The target is a thioesterase, with the sequence: MTASSAPETAQHSPDPRATSPGLDYIRERGLGALADRMGIEVVEFERDRAVATMPVEGNTQPVMLLHGGAYVVLGETLGSMHANFVAPEGHVAVGIDINATHTGSATSGVVTGVCTPIKLGRSITVHEIVVSDDQGRRCSTVRITNFYKRVG

The starting design is an 88-residue minibinder: GESEAEAQAGFQAWLDALVEFDDPDDDEEKKQKVADAFDDLLDKLTSVSQLQALENLIEFMYEDADDNAELYKDLLEKVRDALEEAQQ

Backbone model:
Amino acid sequence: MTASSAPETAQHSPDPRATSPGLDYIRERGLGALADRMGIEVVEFERDRAVATMPVEGNTQPVMLLHGGAYVVLGETLGSMHANFVAPEGHVAVGIDINATHTGSATSGVVTGVCTPIKLGRSITVHEIVVSDDQGRRCSTVRITNFYKRVG
Amino acid sequence: GESEAEAQAGFQAWLDALVEFDDPDDDEEKKQKVADAFDDLLDKLTSVSQLQALENLIEFMYEDADDNAELYKDLLEKVRDALEEAQQ
């Protein structure tokens, strides 16, 4: 009945963000092999906001700046995961448009992407992801549009 | 000349109208704006490959649609007509 001697406290964080339904969703679903290989880590995941980090090291272009495509992968990961989190039962969210404007460069450390749903419609979602370097300077703004598609 | 920039702007305008129409509260005025923006977009697409890509997107959205199937069917007919004209 309750005779377990397992140390449950070692698996349970007192941080409220660590036990949120959104973070549980991320832990159960995972981010996929590409995002995992790039070191993307989701640190907040709520209905009105999602946040993830990504290291610059290992994701650079030939002259050692964070690859422009890496910002897009970070944005796609956050926007797509959030769209699927809020999708109606029996549906998945499929990206139909993504764009990014790169206005800064990251050379080291960790970038942070902050994802905000701009529109959560009946069949279409729009998310904005602002990616900043570890000094808080904006490096990229990503916008992704997803379309809900029935599974099956 | 500037046709690629015009096509991109037209696509974005159509997508914005569609996002606005995809509200829970149906609105015939917003539905008409989607159709009008699509017509404007089609006027800016001059290549068969652009029209085919747009047709593929509309087919994807129409296929097994729960909502807005009539709208997507109408848009699909429009892009198919434009394709036929472009191939003559």

The site lies mostly on the target's strands, where Val94, Ile96, Ile124, Val126 and Phe147 offer nonpolar surface beside Asp97, Lys119, Lys149 and Arg150. It also includes the loop from Gly121 to Ser123. Below, residues numbered above 88 belong to the target, and all others to the binder. All structures and outcomes are computational predictions, and none comes from an assay.

## Step 1

Per the model, changing phenylalanine 11 to lysine, alanine 65 to valine and tyrosine 72 to lysine probably impairs recognition of the target. Lys11 gains a salt bridge to the target's Asp97, but Lys72 gives up the packing against Phe147, and Val65 makes no lasting contact. The starting sequence remains the working design.

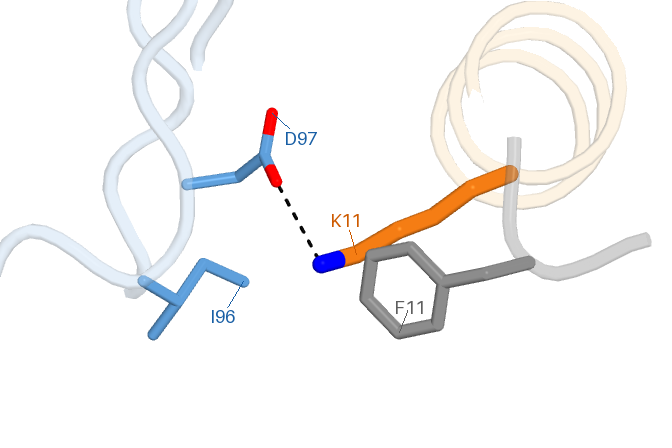
Phenylalanine 11 to lysine beside Ile96 and Asp97, with the old side chain gray, the new one orange and target residues blue. Throughout, dashed lines are the polar contacts of just the one model drawn; the discussion ignores those that don't recur across predictions.

## Step 2

The changes are glutamine 12 to glutamate, methionine 61 to asparagine and asparagine 68 to aspartate; the predicted hold is far looser. No reliable pose emerges. Only Met61 had a substantial contact, on Phe147, so its polar replacement is a plausible cause.

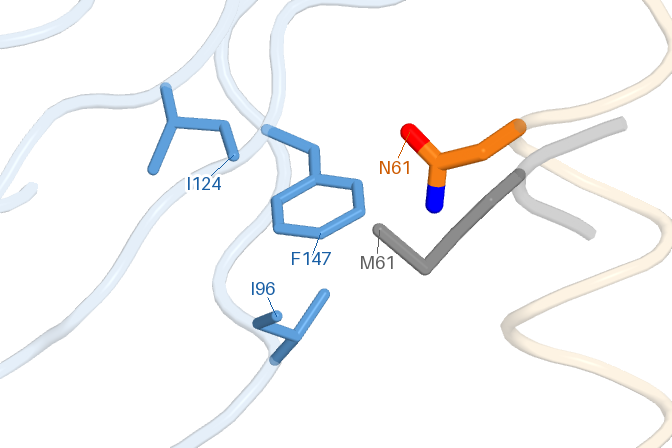
Methionine 61 to asparagine, near target Ile96, Ile124 and Phe147.

## Step 3

In the mutant with leucine 15 to histidine, phenylalanine 21 to leucine and aspartate 23 to tyrosine, predicted binding is diminished. His15 hydrogen-bonds to Thr145 but leaves Asp97, and Leu21 has no steady partner. Tyr23 rests on Arg122, which may not repay the lost salt bridge to Lys119.

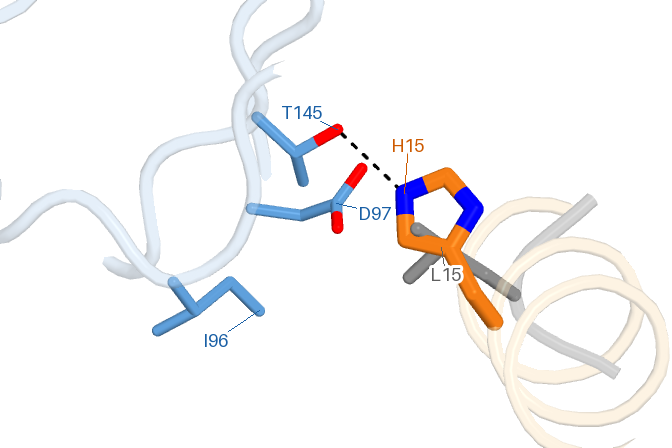
Leucine 15 to histidine, near target Asp97 and Thr145.

## Step 4

Put simply, changing glutamine 8 to arginine, valine 19 to isoleucine and aspartate 64 to serine is predicted to make the binder stick more tightly. In helix 1, Arg8 grazes Asn99, while Ile19 keeps Val126 and gains a backbone hydrogen bond to Lys119. In helix 3, Ser64 settles against Phe147 and Lys149, perhaps because a small neutral residue fits where aspartate did not. All three are carried forward.

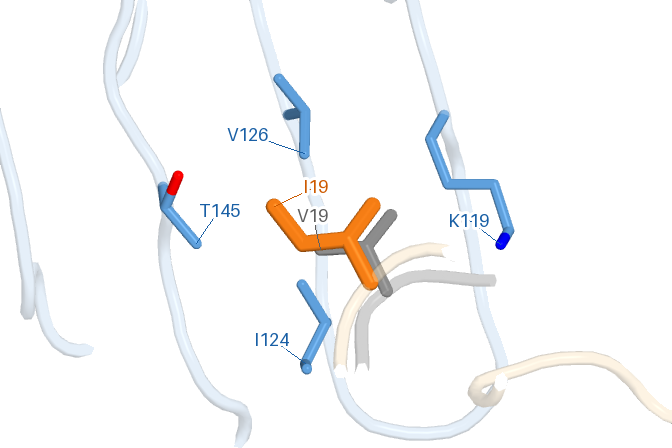
Valine 19 to isoleucine, near target Lys119 and Val126.

## Step 5

With isoleucine 19 to leucine, aspartate 22 to valine and proline 24 to tyrosine, the modelled binder may well bind less avidly. Leu19 still packs, and Tyr24 finds no partner. Valine cannot reproduce the hydrogen bonds from Asp22 to the target backbone at residues 122 to 124, a likely cost.

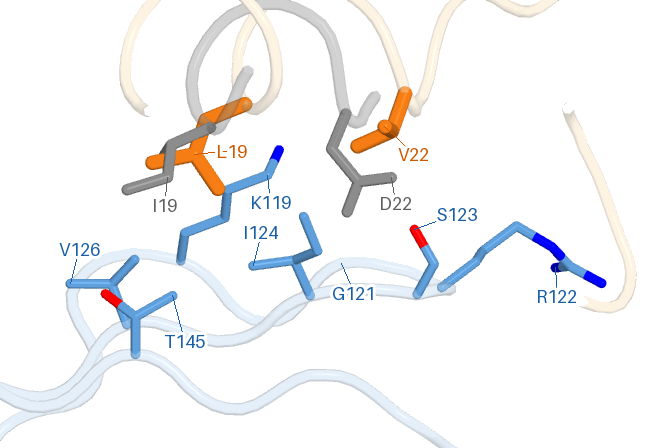
Aspartate 22 to valine and isoleucine 19 to leucine, near target Lys119, Arg122 and Ile124.

## Step 6

Per the model, changing proline 24 to leucine, aspartate 26 to histidine and alanine 65 to valine probably leaves recognition intact. His26 trades a salt bridge with Arg122 for a hydrogen bond and packing, while the other two loop positions keep their contacts. The working design is unchanged.

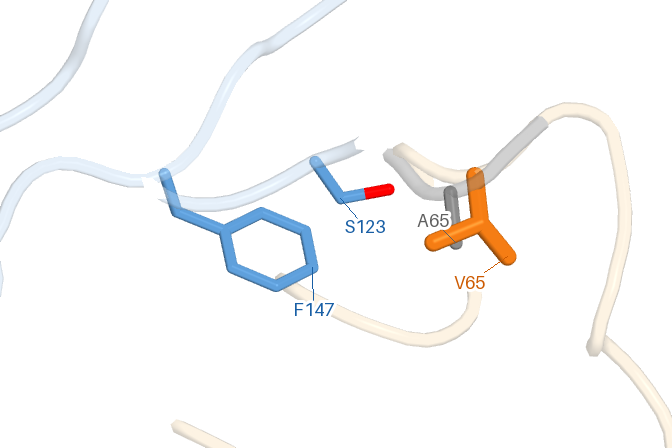
Alanine 65 to valine, near target Ser123 and Phe147.

## Step 7

The changes are leucine 18 to isoleucine, glutamate 20 to serine and aspartate 23 to glutamate; the predicted hold is looser. Ile18 still meets Ile124, Ser20 skims Lys119 and Glu23 keeps the salt bridge, so the contacts do not explain the decline.

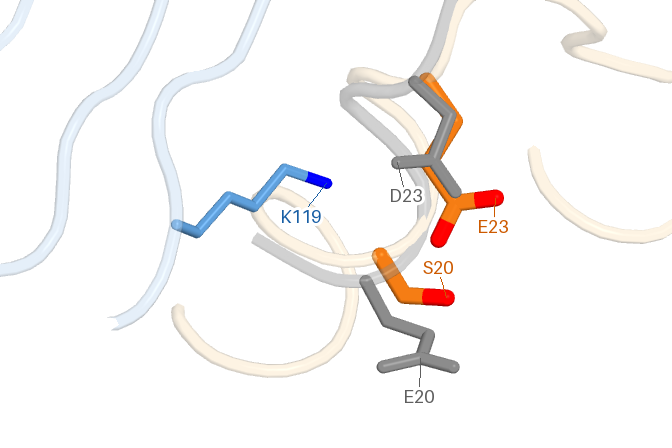
Aspartate 23 to glutamate and glutamate 20 to serine, near target Lys119.

## Step 8

In the mutant with aspartate 26 to glutamate, phenylalanine 60 to leucine and methionine 61 to aspartate, predicted binding is greatly diminished. The binder cannot be placed reliably. Phe60 and Met61 had covered Val94 and Phe147, a patch presumably ill suited to a smaller side chain and a charge.

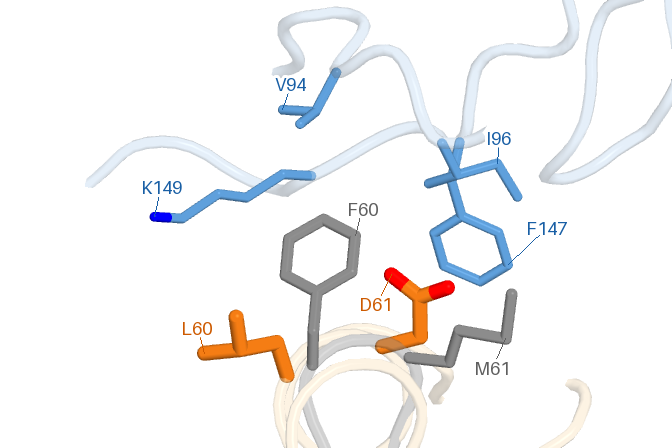
Phenylalanine 60 to leucine and methionine 61 to aspartate, laid onto the earlier pose near target Val94 and Phe147.

## Step 9

Put simply, changing isoleucine 19 to valine and methionine 61 to phenylalanine is predicted to make the binder stick less tightly. Both retain their partners, and Phe61 even adds Ile96, so the contacts leave this result unexplained.

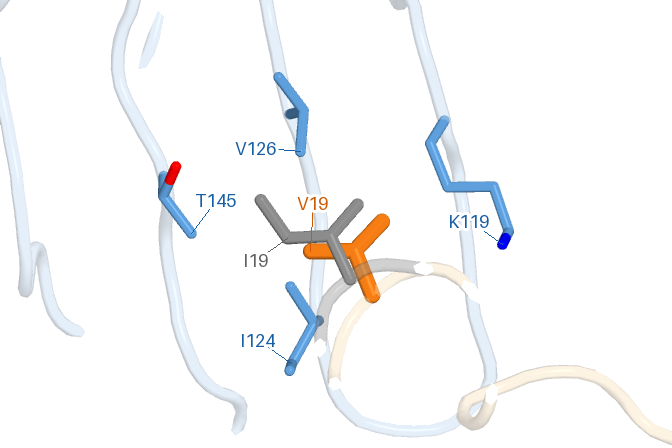
Isoleucine 19 to valine, near target Lys119 and Val126.

## Step 10

With aspartate 22 to serine, aspartate 23 to glycine and phenylalanine 60 to leucine, the modelled binder may well bind far less avidly. Ser22 retains little of the hydrogen bonding to the target loop, Gly23 loses the Lys119 salt bridge, and Leu60 only brushes Val94. Polar and nonpolar contacts thus erode together.

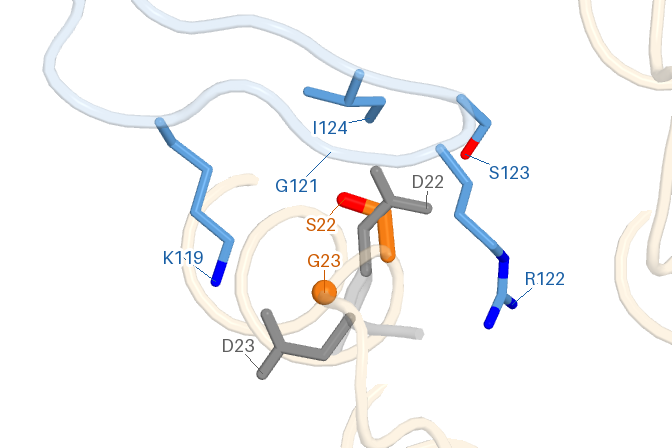
Aspartate 22 to serine and aspartate 23 to glycine, near target Lys119, Arg122 and Ile124.

## Step 11

Per the model, changing aspartate 25 to proline, phenylalanine 60 to methionine and alanine 65 to aspartate probably enhances recognition. Met60 keeps Val94, Phe147 and Lys149, suggesting that reach matters more here than a ring. Pro25 and Asp65 make little contact, but Ser64 gains hydrogen bonds to His91 and Arg150. All three replacements enter the working design.

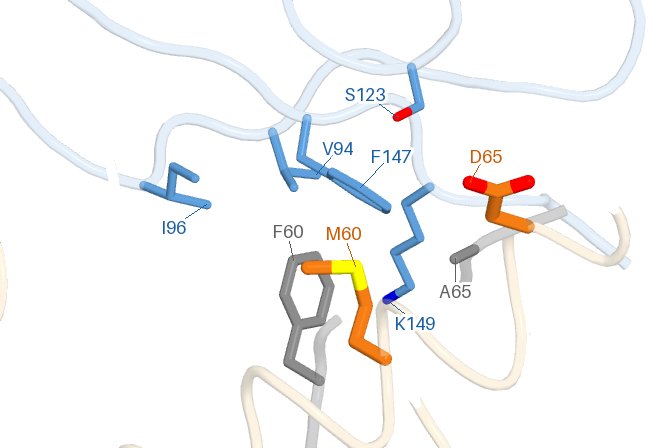
Phenylalanine 60 to methionine and alanine 65 to aspartate, near target Val94, Phe147 and Lys149.

## Step 12

The changes are glutamine 12 to glutamate and isoleucine 19 to alanine; the predicted hold is far looser. Glu12 brings a like charge near Asp97, while the short Ala19 forfeits packing against Lys119, Ile124 and Val126. Either could be responsible.

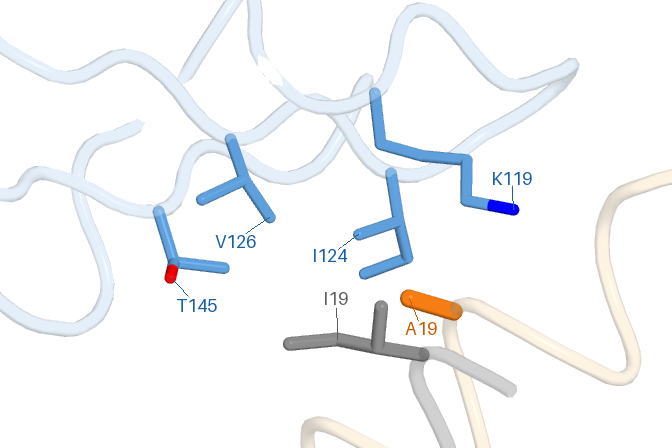
Isoleucine 19 to alanine, near target Lys119, Ile124 and Val126.

## Step 13

In the mutant with arginine 8 to phenylalanine and methionine 61 to glutamine, predicted binding is greatly diminished. Position 8 has no steady partner before or after. Gln61 still meets Phe147, but an amide probably suits that ring poorly, and neighbouring Met60 loses Val94.

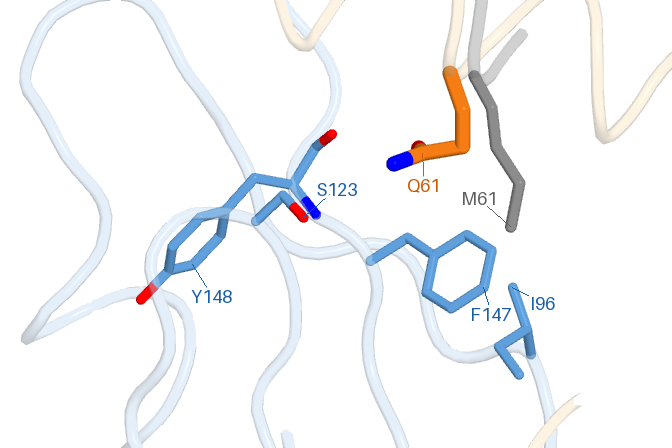
Methionine 61 to glutamine, near target Ile96 and Phe147.

## Step 14

Put simply, changing arginine 8 to leucine, aspartate 23 to glutamate and aspartate 65 to phenylalanine is predicted to make the binder stick less tightly. Leu8 stays unengaged, Glu23 keeps Lys119, and Phe65 spreads over His91, Ser123, Phe147 and Tyr148. Leu57 loses Ile96, but the contacts offer no clear explanation.

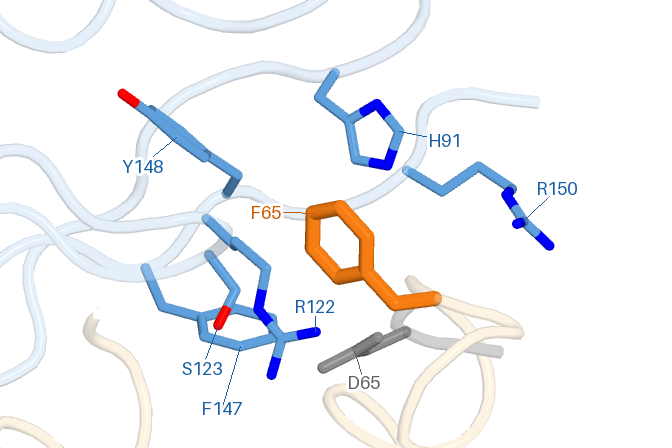
Aspartate 65 to phenylalanine, near target His91, Phe147 and Tyr148.

## Step 15

With arginine 8 to glutamine, leucine 15 to tyrosine and aspartate 22 to glutamate, the modelled binder may well bind far less avidly. Gln8 has no steady partner, Tyr15 exchanges Thr145 for Ile96, and Glu22 misses the hydrogen bond to the Ile124 backbone. Leu18 and Ile19 both lose Ile124, suggesting that the larger side chains displace helix 1.

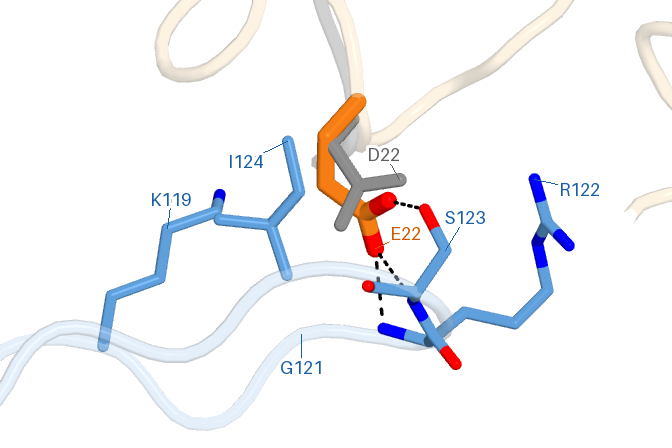
Aspartate 22 to glutamate, near target Arg122, Ser123 and Ile124.

## Step 16

Per the model, changing phenylalanine 11 to tyrosine and asparagine 68 to leucine probably enhances recognition. Tyr11 stays against Asp97, and its added hydroxyl allows a hydrogen bond to the Ile96 backbone. Leu68 lies against Arg122, which asparagine scarcely reached. Either may contribute, and both are carried forward.

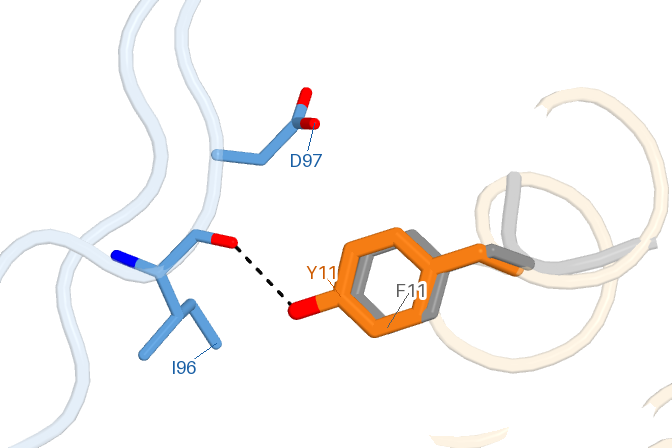
Phenylalanine 11 to tyrosine, near target Ile96 and Asp97.

## Step 17

The changes are tyrosine 11 to asparagine, leucine 15 to tyrosine and isoleucine 19 to leucine; the predicted hold is far looser. The short Asn11 loses Ile96 and Asp97, and a salt bridge from Arg8 to Asp97 disappears. Leu19 keeps its partners, and the broader packing of Tyr15 apparently cannot compensate.

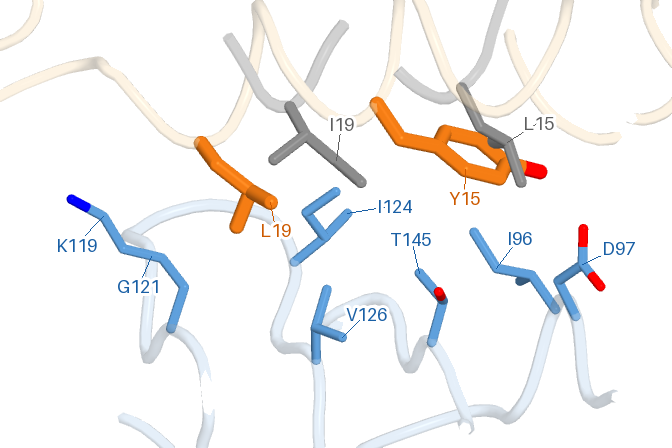
Isoleucine 19 to leucine and leucine 15 to tyrosine, near target Ile96, Asp97 and Ile124.

## Step 18

In the mutant with arginine 8 to serine, serine 64 to threonine and aspartate 67 to tyrosine, predicted binding is greatly diminished. Ser8 loses the salt bridge to Asp97, and Tyr67 trades one with Arg122 for packing. Thr64 leaves Phe147, possibly because its extra methyl group fits poorly.

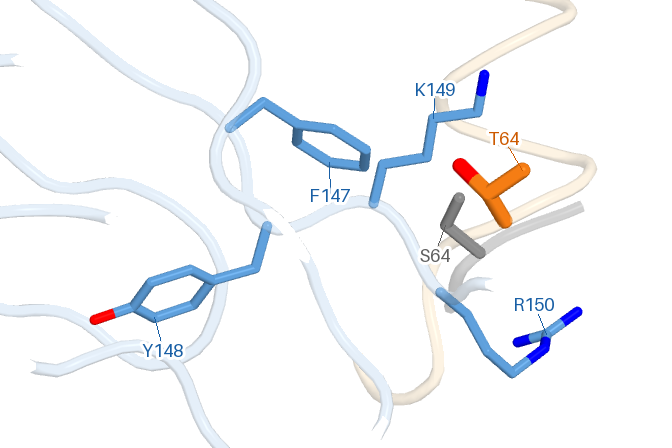
Serine 64 to threonine, near target Phe147, Lys149 and Arg150.

## The final design

The best design comes from step 16 and is predicted, with a confident interface, to bind far better than the start: GESEAEARAGYQAWLDALIEFDDPPDDEEKKQKVADAFDDLLDKLTSVSQLQALENLIEMMYESDDDLAELYKDLLEKVRDALEEAQQ

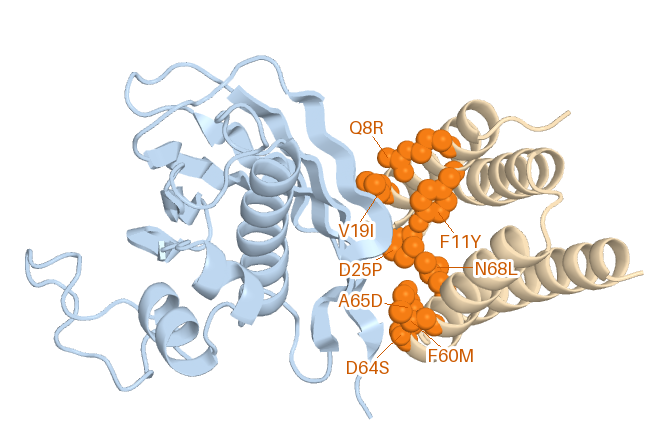
The final complex, with the target pale blue, the binder pale orange and side chains that differ from the start as orange spheres.

Because replacements always came in groups, preferences at single positions are inferences. Along helix 1, the predictions favor arginine at 8 and tyrosine at 11 facing the target's Asp97, with aliphatic Leu15, Leu18 and Ile19 against its strands. They favor a short carboxylate at 22 to hydrogen-bond with the target loop, and aspartate beside it at 23. In helix 3, they favor flexible, nonpolar methionines at 60 and 61 over the Val94 and Phe147 patch, and a small serine at 64. In the following loop, aspartates at 65 to 67 complement Arg122 and Arg150, while Leu68 adds packing.

The predictions disfavor polar residues at 61, leucine at 60, rings at 15, alanine at 19, a negative charge at 12, and the replacements tried for Asp22 and Asp23, even glutamate.